# Substitutions in an 87-residue minibinder against an exosporium protein

The target is Exosporium protein, and the sequence used may be only one domain of it.

Target sequence: MFFSDDCKTIKIDCEARVVNTLPAFGFAFNASTPQFAVLETPLLLPSINPNPDISVPVINDTVSTGTGIRIKKTGIYQISYSLTISLDNIPVVSEVTRFFLTIDTPNNIIPGSGTAVRSNVVGTGEVDISSTVILINLNSGNLIQIVPVEVAGKVDIRSAALTIVQIGE

Starting binder, the first reference: SDELLKDFQKLVPAVLAYVEDGKEIKIPKNIKKLAKELLKEYSKEEAYEIVYENLKEMMEKGFGIKIDEKIKEGLEEAIKKLKEELN

Predicted starting complex, target first:
């Protein structure tokens, strides 16, 4: 592995870098069964095998919990989520349905991760997409979940996906 | 009804949080109402088994969650909490 005597020191550094090159990442989703948006209740993300032809989860130094992704490695992360939402015209206290990413508990919202949809439409069964991408410092053990913080009537989440990728240390 | 289904769905992530982190399971009100109605017509064992099996079915058949020993323990804890809240 050495090209020169100077490479002995570089070899040790090179081998350490090769062993430690993969970022942490995870992907969890729900595309099989629509679920209600339930106030202060994490969305269910039970599916981890995105390729229909193989049963191989997309994970490294993360754990899917069924409601979110727990990271195993402290670092700087890019987090994105995407929701396909079906809105019913049912009168409720709020006309807005709003989601946030949360850390560890459903009430610990991450500012800047909020998305919202508004139902002003009578009985159409329209479908909206709600998504965002954030960057955030996370500590090992943090659980990231998607949580509705305002719910306007009967709101179905027809699909949901959560992606977490470490981009730094 | 939609409200009962919504409350069963709310209980699913509560069970998962118990299994993962030991978080206390709180029983939604329409589950308690269901249990009270079932207790009028069934024995205690039968009434709670009906709730258990419906929750298990929603997790397994509805959301594809494998019912392993940890999930069984979480389901049993949910029933324990339901019994406690009705007494």
């Amino acid at each position: 592995m050495f090209f020169s005597d100077d490479c002995k020191t570089i070899k040790i550094d090179c081998e350490a870098r090769v062993v430690n090159t993969l970022p942490a990442f995870g992907f969890a989703f729900n595309a099989s069964t629509p679920q209600f948006a339930v106030l202060e209740t994490p969305l269910l993300l039970p599916s981890i095998n995105p390729n229909p032809d193989i049963s191989v989860p997309v994970i490294n130094d993360t754990v899917s919990t069924g409601t979110g992704i727990r990271i195993k490695k402290t670092g700087i992360y890019q987090i994105s989520y995407s929701l396909t939402i079906s809105l019913d015209n049912i009168p409720v206290v709020s006309e807005v349905t709003r989601f946030f990413l949360t850390i560890d508990t459903p009430n610990n919202i991450i500012p800047g991760s909020g998305t919202a949809v508004r139902s002003n439409v009578v009985g159409t069964g329209e479908v909206d997409i709600s998504s965002t991408v954030i960057l955030i410092n996370l500590n090992s053990g943090n659980l990231i979940q998607i949580v509705p913080v305002e719910v306007a009537g009967k709101v179905d989440i027809r699909s949901a996906a959560l992606t977490i990728v470490q981009i730094g240390e | 009804s939609d409200e009962l289904l919504k409350d069963f769905q709310k209980l699913v992530p509560a069970v998962l949080a118990y299994v993962e982190d030991g978080k206390e399971i709180k029983i939604p009100k329409n589950i308690k109402k269901l249990a009270k109605e079932l207790l009028k017509e069934y024995s205690k064992e039968e009434a709670y088994e009906i709730v258990y099996e419906n929750l298990k079915e929603m997790m397994e058949k509805g959301f594809g969650i494998k019912i392993d020993e940890k999930i069984k323990e979480g389901l049993e804890e949910a029933i324990k909490k339901l019994k406690e809240e009705l007494n």

Every structure and every outcome below is a structure prediction model's opinion of the interface; nothing here has been measured in a lab.

## 1. G62P

Round 1 makes the substitution G62P. In comparison to the reference, the binder carrying it shows a predicted loss of affinity for the target. Gly62 sits in helix 3 of the binder, where its backbone hydrogen-bonds to the target's Thr33. With Pro62 the model can't place the binder with confidence, so that bond can't be confirmed. Proline's ring restricts the backbone, which probably suits this position poorly, since the backbone itself makes the contact. The starting binder remains the reference.

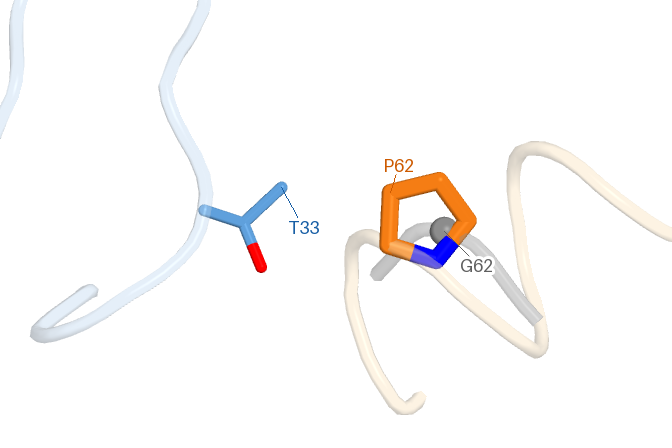
Close-up of G62P, with the old side chain in gray, the new one in orange and the target's Thr33 in blue. Throughout, dashed lines are the polar contacts of just the one model drawn; some don't hold up in repeat predictions, and the text doesn't count them.

## 2. V12W

Round 2 makes the substitution V12W. The variant looks like a worse binder than the reference, by prediction. Val12 is in the binder's helix 1 and rests against Leu44 of the target, one greasy side chain on another. Trp12 is also largely hydrophobic, but the modelled complex is too uncertain to show where it goes. The likely problem is size: tryptophan is far bulkier than valine and may not fit beside Leu44. Val12 stays in the reference.

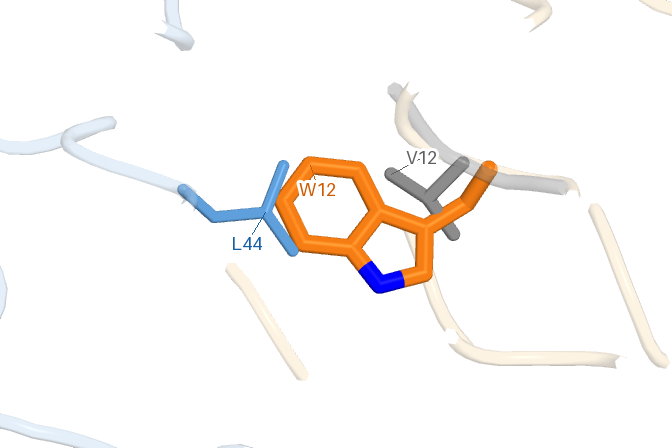
Close-up of V12W, the variant laid onto the earlier design's pose, with the target's Leu44.

## 3. Q9H

Round 3 makes the substitution Q9H. With it, the interface with the target is predicted to become weaker. In the reference, Gln9 on helix 1 lies against the target's Gln35 and Phe36, and its side chain hydrogen-bonds to the backbone of Phe36. His9 is polar too, but the model finds no reliable arrangement for it. Histidine's ring has a different shape from glutamine's flexible chain, so it may not recover the same bond. The reference keeps Gln9.

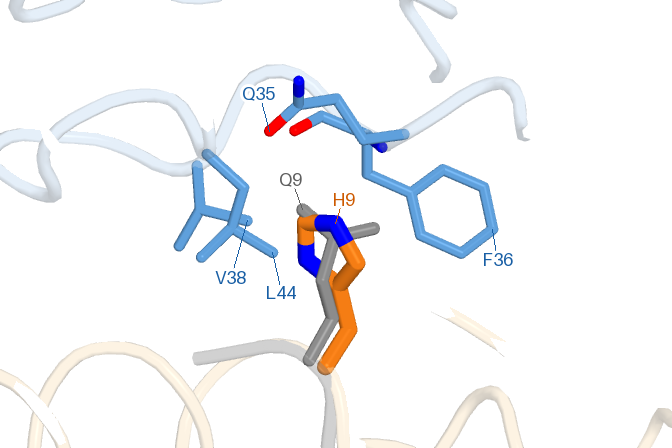
Close-up of Q9H, the variant laid onto the earlier design's pose, with the target's Gln35, Phe36, Val38 and Leu44.

## 4. E20R

Round 4 makes the substitution E20R. It is predicted to be unfavorable for binding. Glu20, further along helix 1, forms a salt bridge with the target's Arg70 and also touches Thr65. Arg20 reverses the charge, and the prediction no longer commits to a binding arrangement. The probable reason is simple: two positive side chains repel each other where a negative and a positive one attracted. The reference is unchanged.

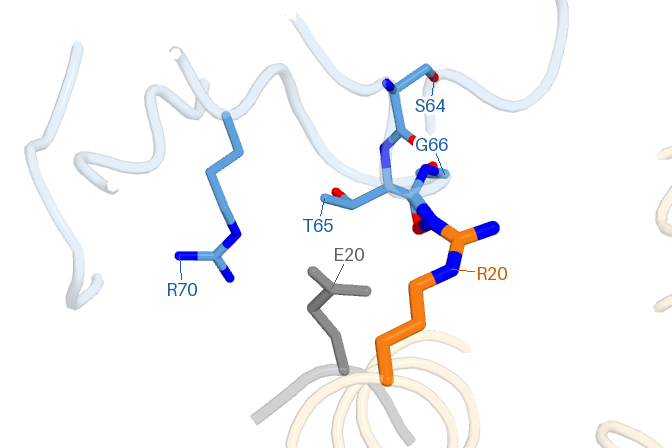
Close-up of E20R, with the target's Ser64, Thr65, Gly66 and Arg70.

## 5. K6E

Round 5 makes the substitution K6E. In comparison to the reference, this binder shows a predicted loss of affinity for the target. Lys6 is on helix 1, and its long chain lies along the target's Phe36 and Val38. What Glu6 does there is unclear, because its modelled pose is not trustworthy. Glutamate is shorter and carries the opposite charge, so it probably covers these two hydrophobic residues less well. Lys6 stays in the reference.

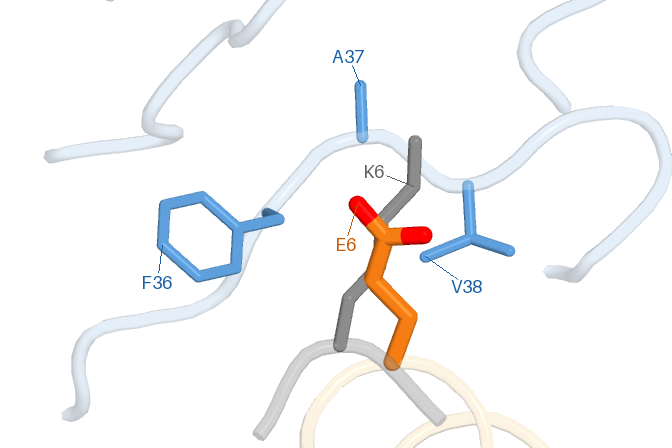
Close-up of K6E, with the target's Phe36, Ala37 and Val38.

## 6. K23N

Round 6 makes the substitution K23N. The variant looks like a worse binder than the reference, again by prediction. Lys23 lies in a loop of the binder, at the margin of the interface, and makes only slight contact with the target's Asp104 and Thr105. Asn23 is shorter and uncharged, and the model offers no dependable view of its contacts. Losing a positive charge near Asp104 may contribute, though so light a contact hardly accounts for the result by itself. The reference keeps Lys23.

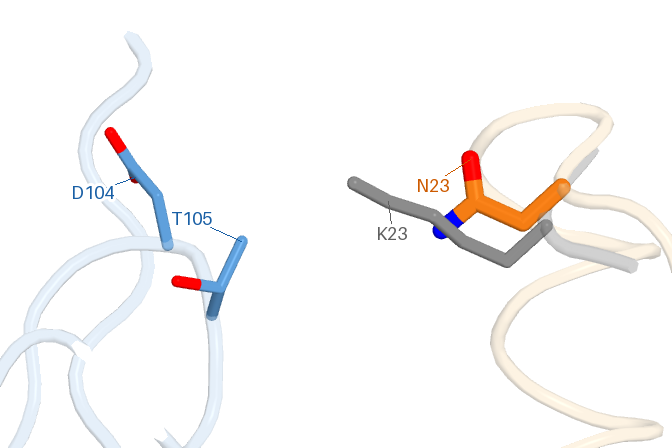
Close-up of K23N, with the target's Asp104 and Thr105.

## 7. V12A

Round 7 makes the substitution V12A. With it, the interface with the target is predicted to become weaker. Position 12 is the helix 1 site facing the target's Leu44, where Val12 supplies a medium-sized hydrophobic side chain. Ala12 is still nonpolar but smaller, and the binder's placement becomes uncertain. Alanine probably leaves Leu44 less well covered. Since the much larger tryptophan also ranks worse here, the site seems sensitive to size in both directions. Val12 remains.

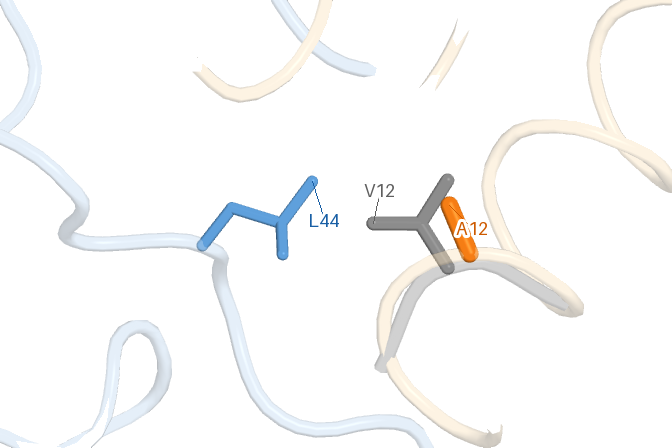
Close-up of V12A, the variant laid onto the earlier design's pose, with the target's Leu44.

## 8. E20A

Round 8 makes the substitution E20A. It is predicted to be unfavorable for binding. Glu20 pairs with the target's Arg70 and rests on Thr65; Ala20 has no charge and little reach, and the model gives no firm pose for it. Here nothing repels Arg70, yet the prediction still worsens. That suggests the negative charge is useful in its own right, beyond avoiding a clash of like charges. The reference keeps Glu20.

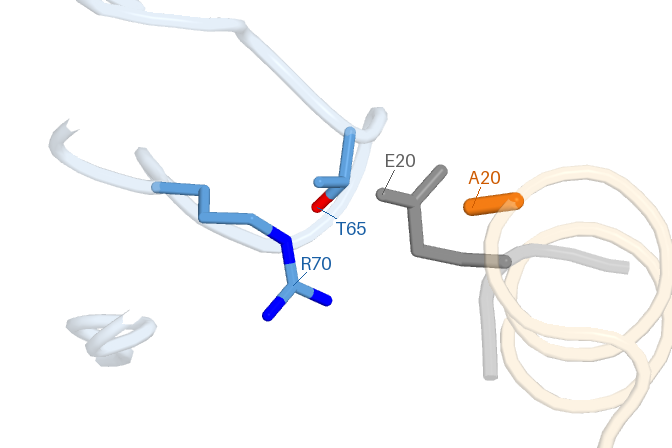
Close-up of E20A, with the target's Thr65 and Arg70.

## 9. F63S

Round 9 makes the substitution F63S. In comparison to the reference, the binder carrying it shows a predicted loss of affinity for the target. Phe63 is in helix 3, next to Gly62, and its ring covers parts of the target's Thr33, Gln35 and Leu44. Ser63 is small and polar, and no arrangement of it is modelled with confidence. It probably can't replace the broad hydrophobic surface of the ring, least of all against Leu44. Phe63 stays.

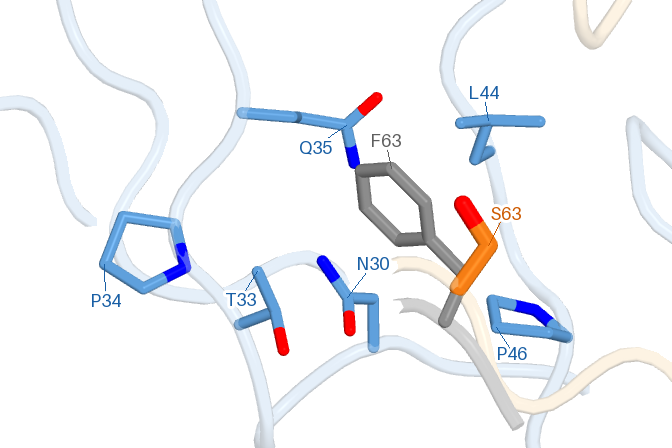
Close-up of F63S, the variant laid onto the earlier design's pose, with the target's Asn30, Thr33, Pro34, Gln35, Leu44 and Pro46.

## 10. K6L

Round 10 makes the substitution K6L. The variant looks like a worse binder than the reference, according to the model. This one is instructive, because Lys6 touches two hydrophobic target residues, Phe36 and Val38, and leucine might seem a natural partner for them. The pose with Leu6 is nevertheless unreliable. Like glutamate, leucine lacks lysine's length and positive charge, and either may matter, but the contacts don't show which. The reference keeps Lys6.

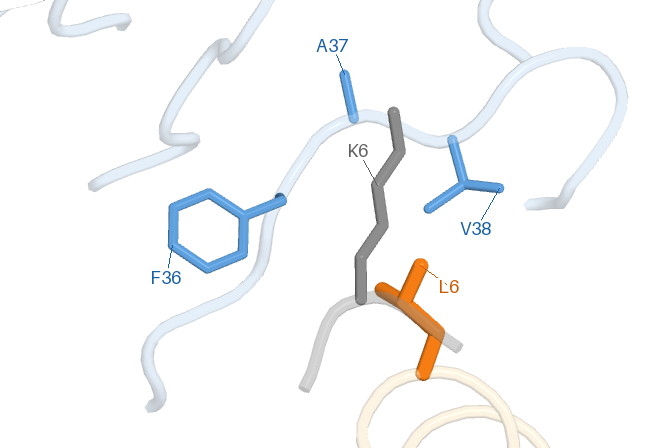
Close-up of K6L, with the target's Phe36, Ala37 and Val38.

## 11. Q9V

Round 11 makes the substitution Q9V. With it, the interface with the target is predicted to become weaker. Gln9 combines packing against the target's Gln35 and Phe36 with a side-chain hydrogen bond to the backbone of Phe36. Val9 could offer some hydrophobic contact, but its side chain can't hydrogen-bond, and the model is unsure how the binder sits. The missing bond is the likely cost. Gln9 stays in the reference.

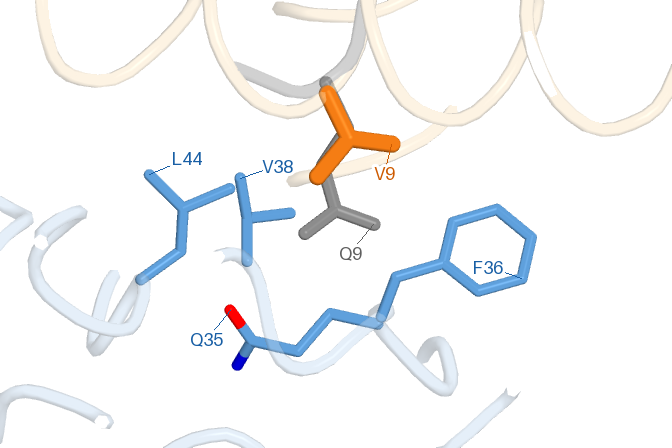
Close-up of Q9V, the variant laid onto the earlier design's pose, with the target's Gln35, Phe36, Val38 and Leu44.

## 12. K23Q

Round 12 makes the substitution K23Q. It is predicted to be unfavorable for binding. Lys23, in its loop, only grazes the target's Asp104 and Thr105. Gln23 keeps more of lysine's length than asparagine does but is equally uncharged, and again no clear pose emerges. Both neutral replacements rank worse, which fits a modest role for positive charge near Asp104, although the contacts remain too slight to prove it. Lys23 is retained.

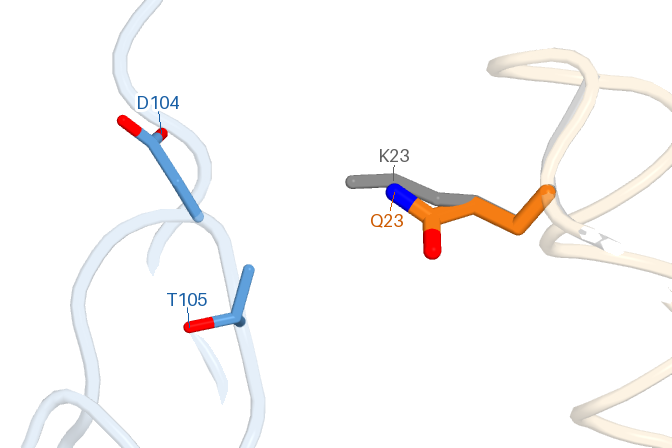
Close-up of K23Q, the variant laid onto the earlier design's pose, with the target's Asp104 and Thr105.

## 13. L16W

Round 13 makes the substitution L16W. In comparison to the reference, this binder shows a predicted loss of affinity for the target. Leu16, near the middle of the helix 1 contact surface, sits on the target's Gly66 and Thr67. Trp16 brings a much larger aromatic side chain, and the model can't settle its position. Its bulk is probably too great for a spot that leucine already fills. Leu16 stays.

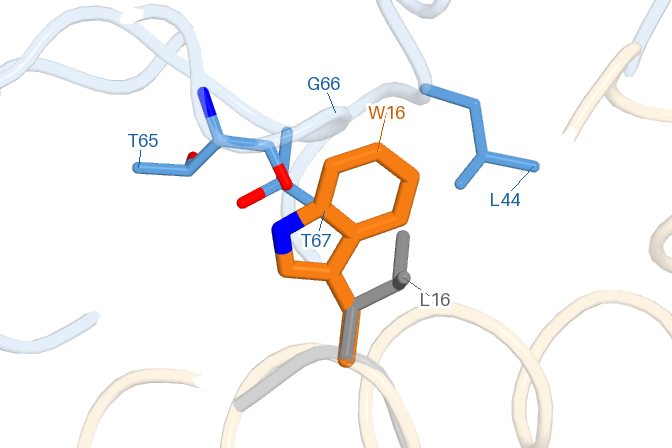
Close-up of L16W, the variant laid onto the earlier design's pose, with the target's Leu44, Thr65, Gly66 and Thr67.

## 14. D21E

Round 14 makes the substitution D21E. The variant looks like a worse binder than the reference, by prediction. Asp21 on helix 1 forms a salt bridge with the target's Arg70, the same residue that Glu20 engages. Glu21 keeps the negative charge and is only slightly longer, yet the modelled pose loses its certainty. Charge alone therefore doesn't seem to be enough; the shorter side chain may simply fit better. The reference keeps Asp21.

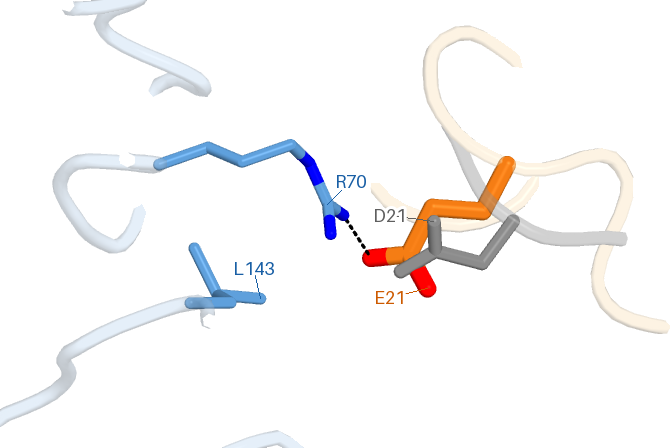
Close-up of D21E, with the target's Arg70 and Leu143.

## 15. V12I

Round 15 makes the substitution V12I. With it, the interface with the target is predicted to become much stronger. Ile12 holds the same contact as Val12, against the target's Leu44, and the neighboring Pro13 now also reaches Thr67. Isoleucine is slightly larger than valine and just as greasy, so it probably covers Leu44 better, without the bulk of tryptophan or the shortfall of alanine. V12I is carried forward, and the binder with Ile12 becomes the reference.

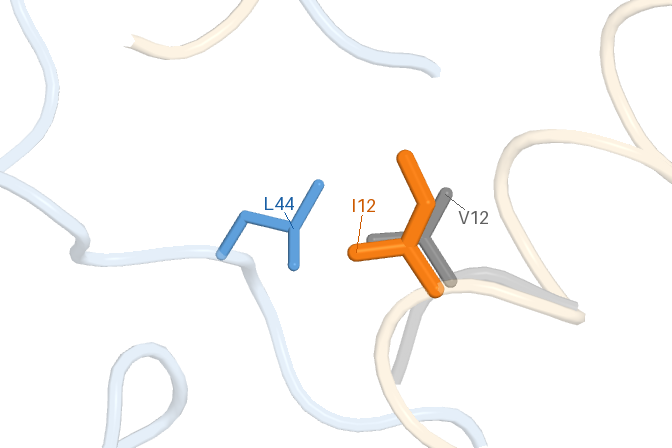
Close-up of V12I, with the target's Leu44.

## 16. P13V

Round 16 makes the substitution P13V on the Ile12 binder. It is predicted to be highly favorable for binding. In the reference, Pro13 on helix 1 touches the target's Thr41, Leu44 and Thr67, and Val13 touches the same three. The differences appear elsewhere: the binder's Asp2 now also lies against Phe36, and Gln9 gains a hydrogen bond to Gln35. Valine suits a helix better than proline does, so helix 1 may settle more favorably, though the contacts don't prove it. P13V is carried forward, and the reference now has Ile12 and Val13.

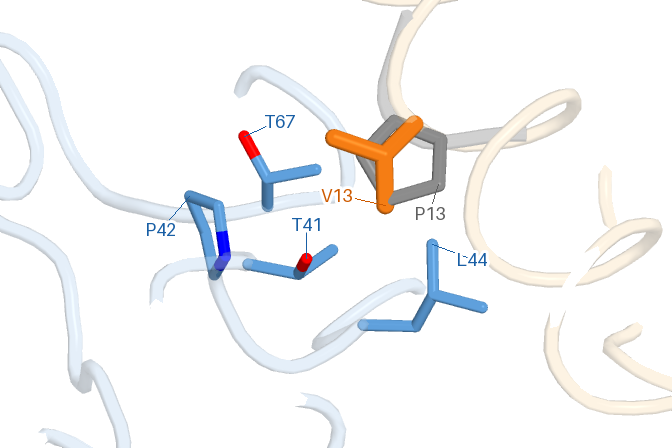
Close-up of P13V, with the target's Thr41, Pro42, Leu44 and Thr67.

## 17. F63R

Round 17 makes the substitution F63R on the binder with Ile12 and Val13. In comparison to the reference, it shows a large predicted loss of affinity for the target. Arg63 still touches the target's Gln35 and Leu44, but the contact with Thr33 is gone. On helix 1, Asp2 no longer touches Phe36, and Gln9 no longer packs on Gln35. Arginine is long but charged, and probably a poorer match than an aromatic ring for Leu44. Phe63 stays, and the reference is unchanged.

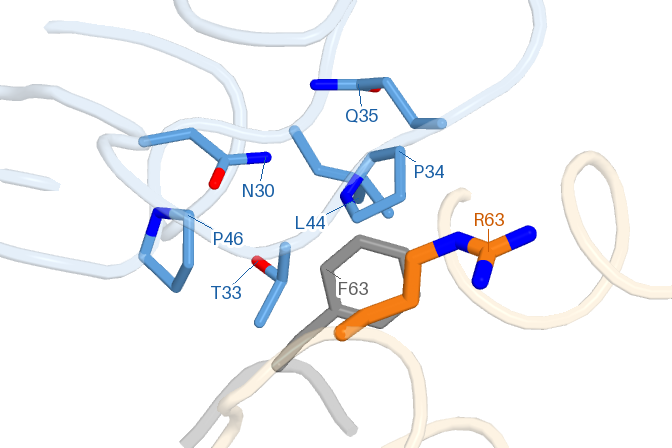
Close-up of F63R, with the target's Asn30, Thr33, Pro34, Gln35, Leu44 and Pro46.

## The best design and what this target wants

The best design overall is the starting binder with V12I/P13V, predicted to bind far better than the start and modelled with a confident interface.

Final sequence: SDELLKDFQKLIVAVLAYVEDGKEIKIPKNIKKLAKELLKEYSKEEAYEIVYENLKEMMEKGFGIKIDEKIKEGLEEAIKKLKEELN

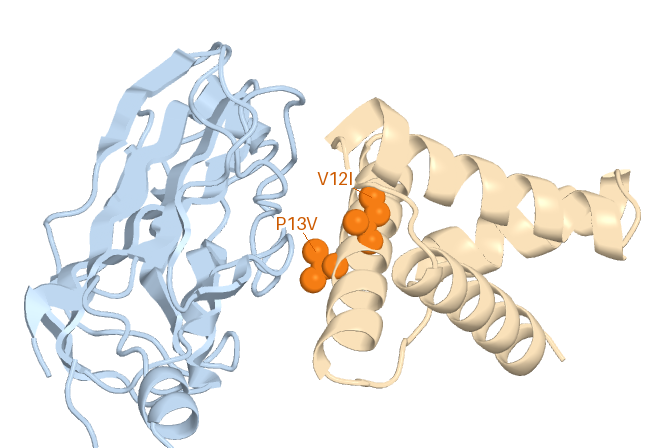
The whole final complex, with the target in pale blue, the binder in pale orange and the side chains that differ from the start as orange spheres.

Helix 1 of the binder carries most of the modelled interface, and helix 3 adds a smaller contact through Gly62 and Phe63. Facing the target's Leu44, the predictions favor a mid-sized, branched hydrophobic side chain at position 12: isoleucine ranks above valine, while alanine and tryptophan both fall below it. Valine is preferred to proline at 13, at least with Ile12 present. Leucine is favored over tryptophan at 16, beside Gly66 and Thr67.

Polar positions look just as particular. Position 9 favors glutamine, which packs and hydrogen-bonds at once; neither histidine nor valine replaces it. Near Arg70, the predictions favor glutamate at 20 and aspartate at 21, so both the charge and the length of the side chain seem to count. Lysine is favored at 6, against Phe36 and Val38, and at 23, near Asp104, though the contacts only partly explain why.

On helix 3, position 63 favors phenylalanine over serine or arginine, and position 62 favors glycine over proline. What the predictions advise against is oversized aromatics at 12 and 16, a lost or reversed charge at 20, and a small or charged side chain at 63. Asp2, Leu5, Lys10 and Ile65 also touch the target in the final model, but no substitution tests them, so their importance remains open.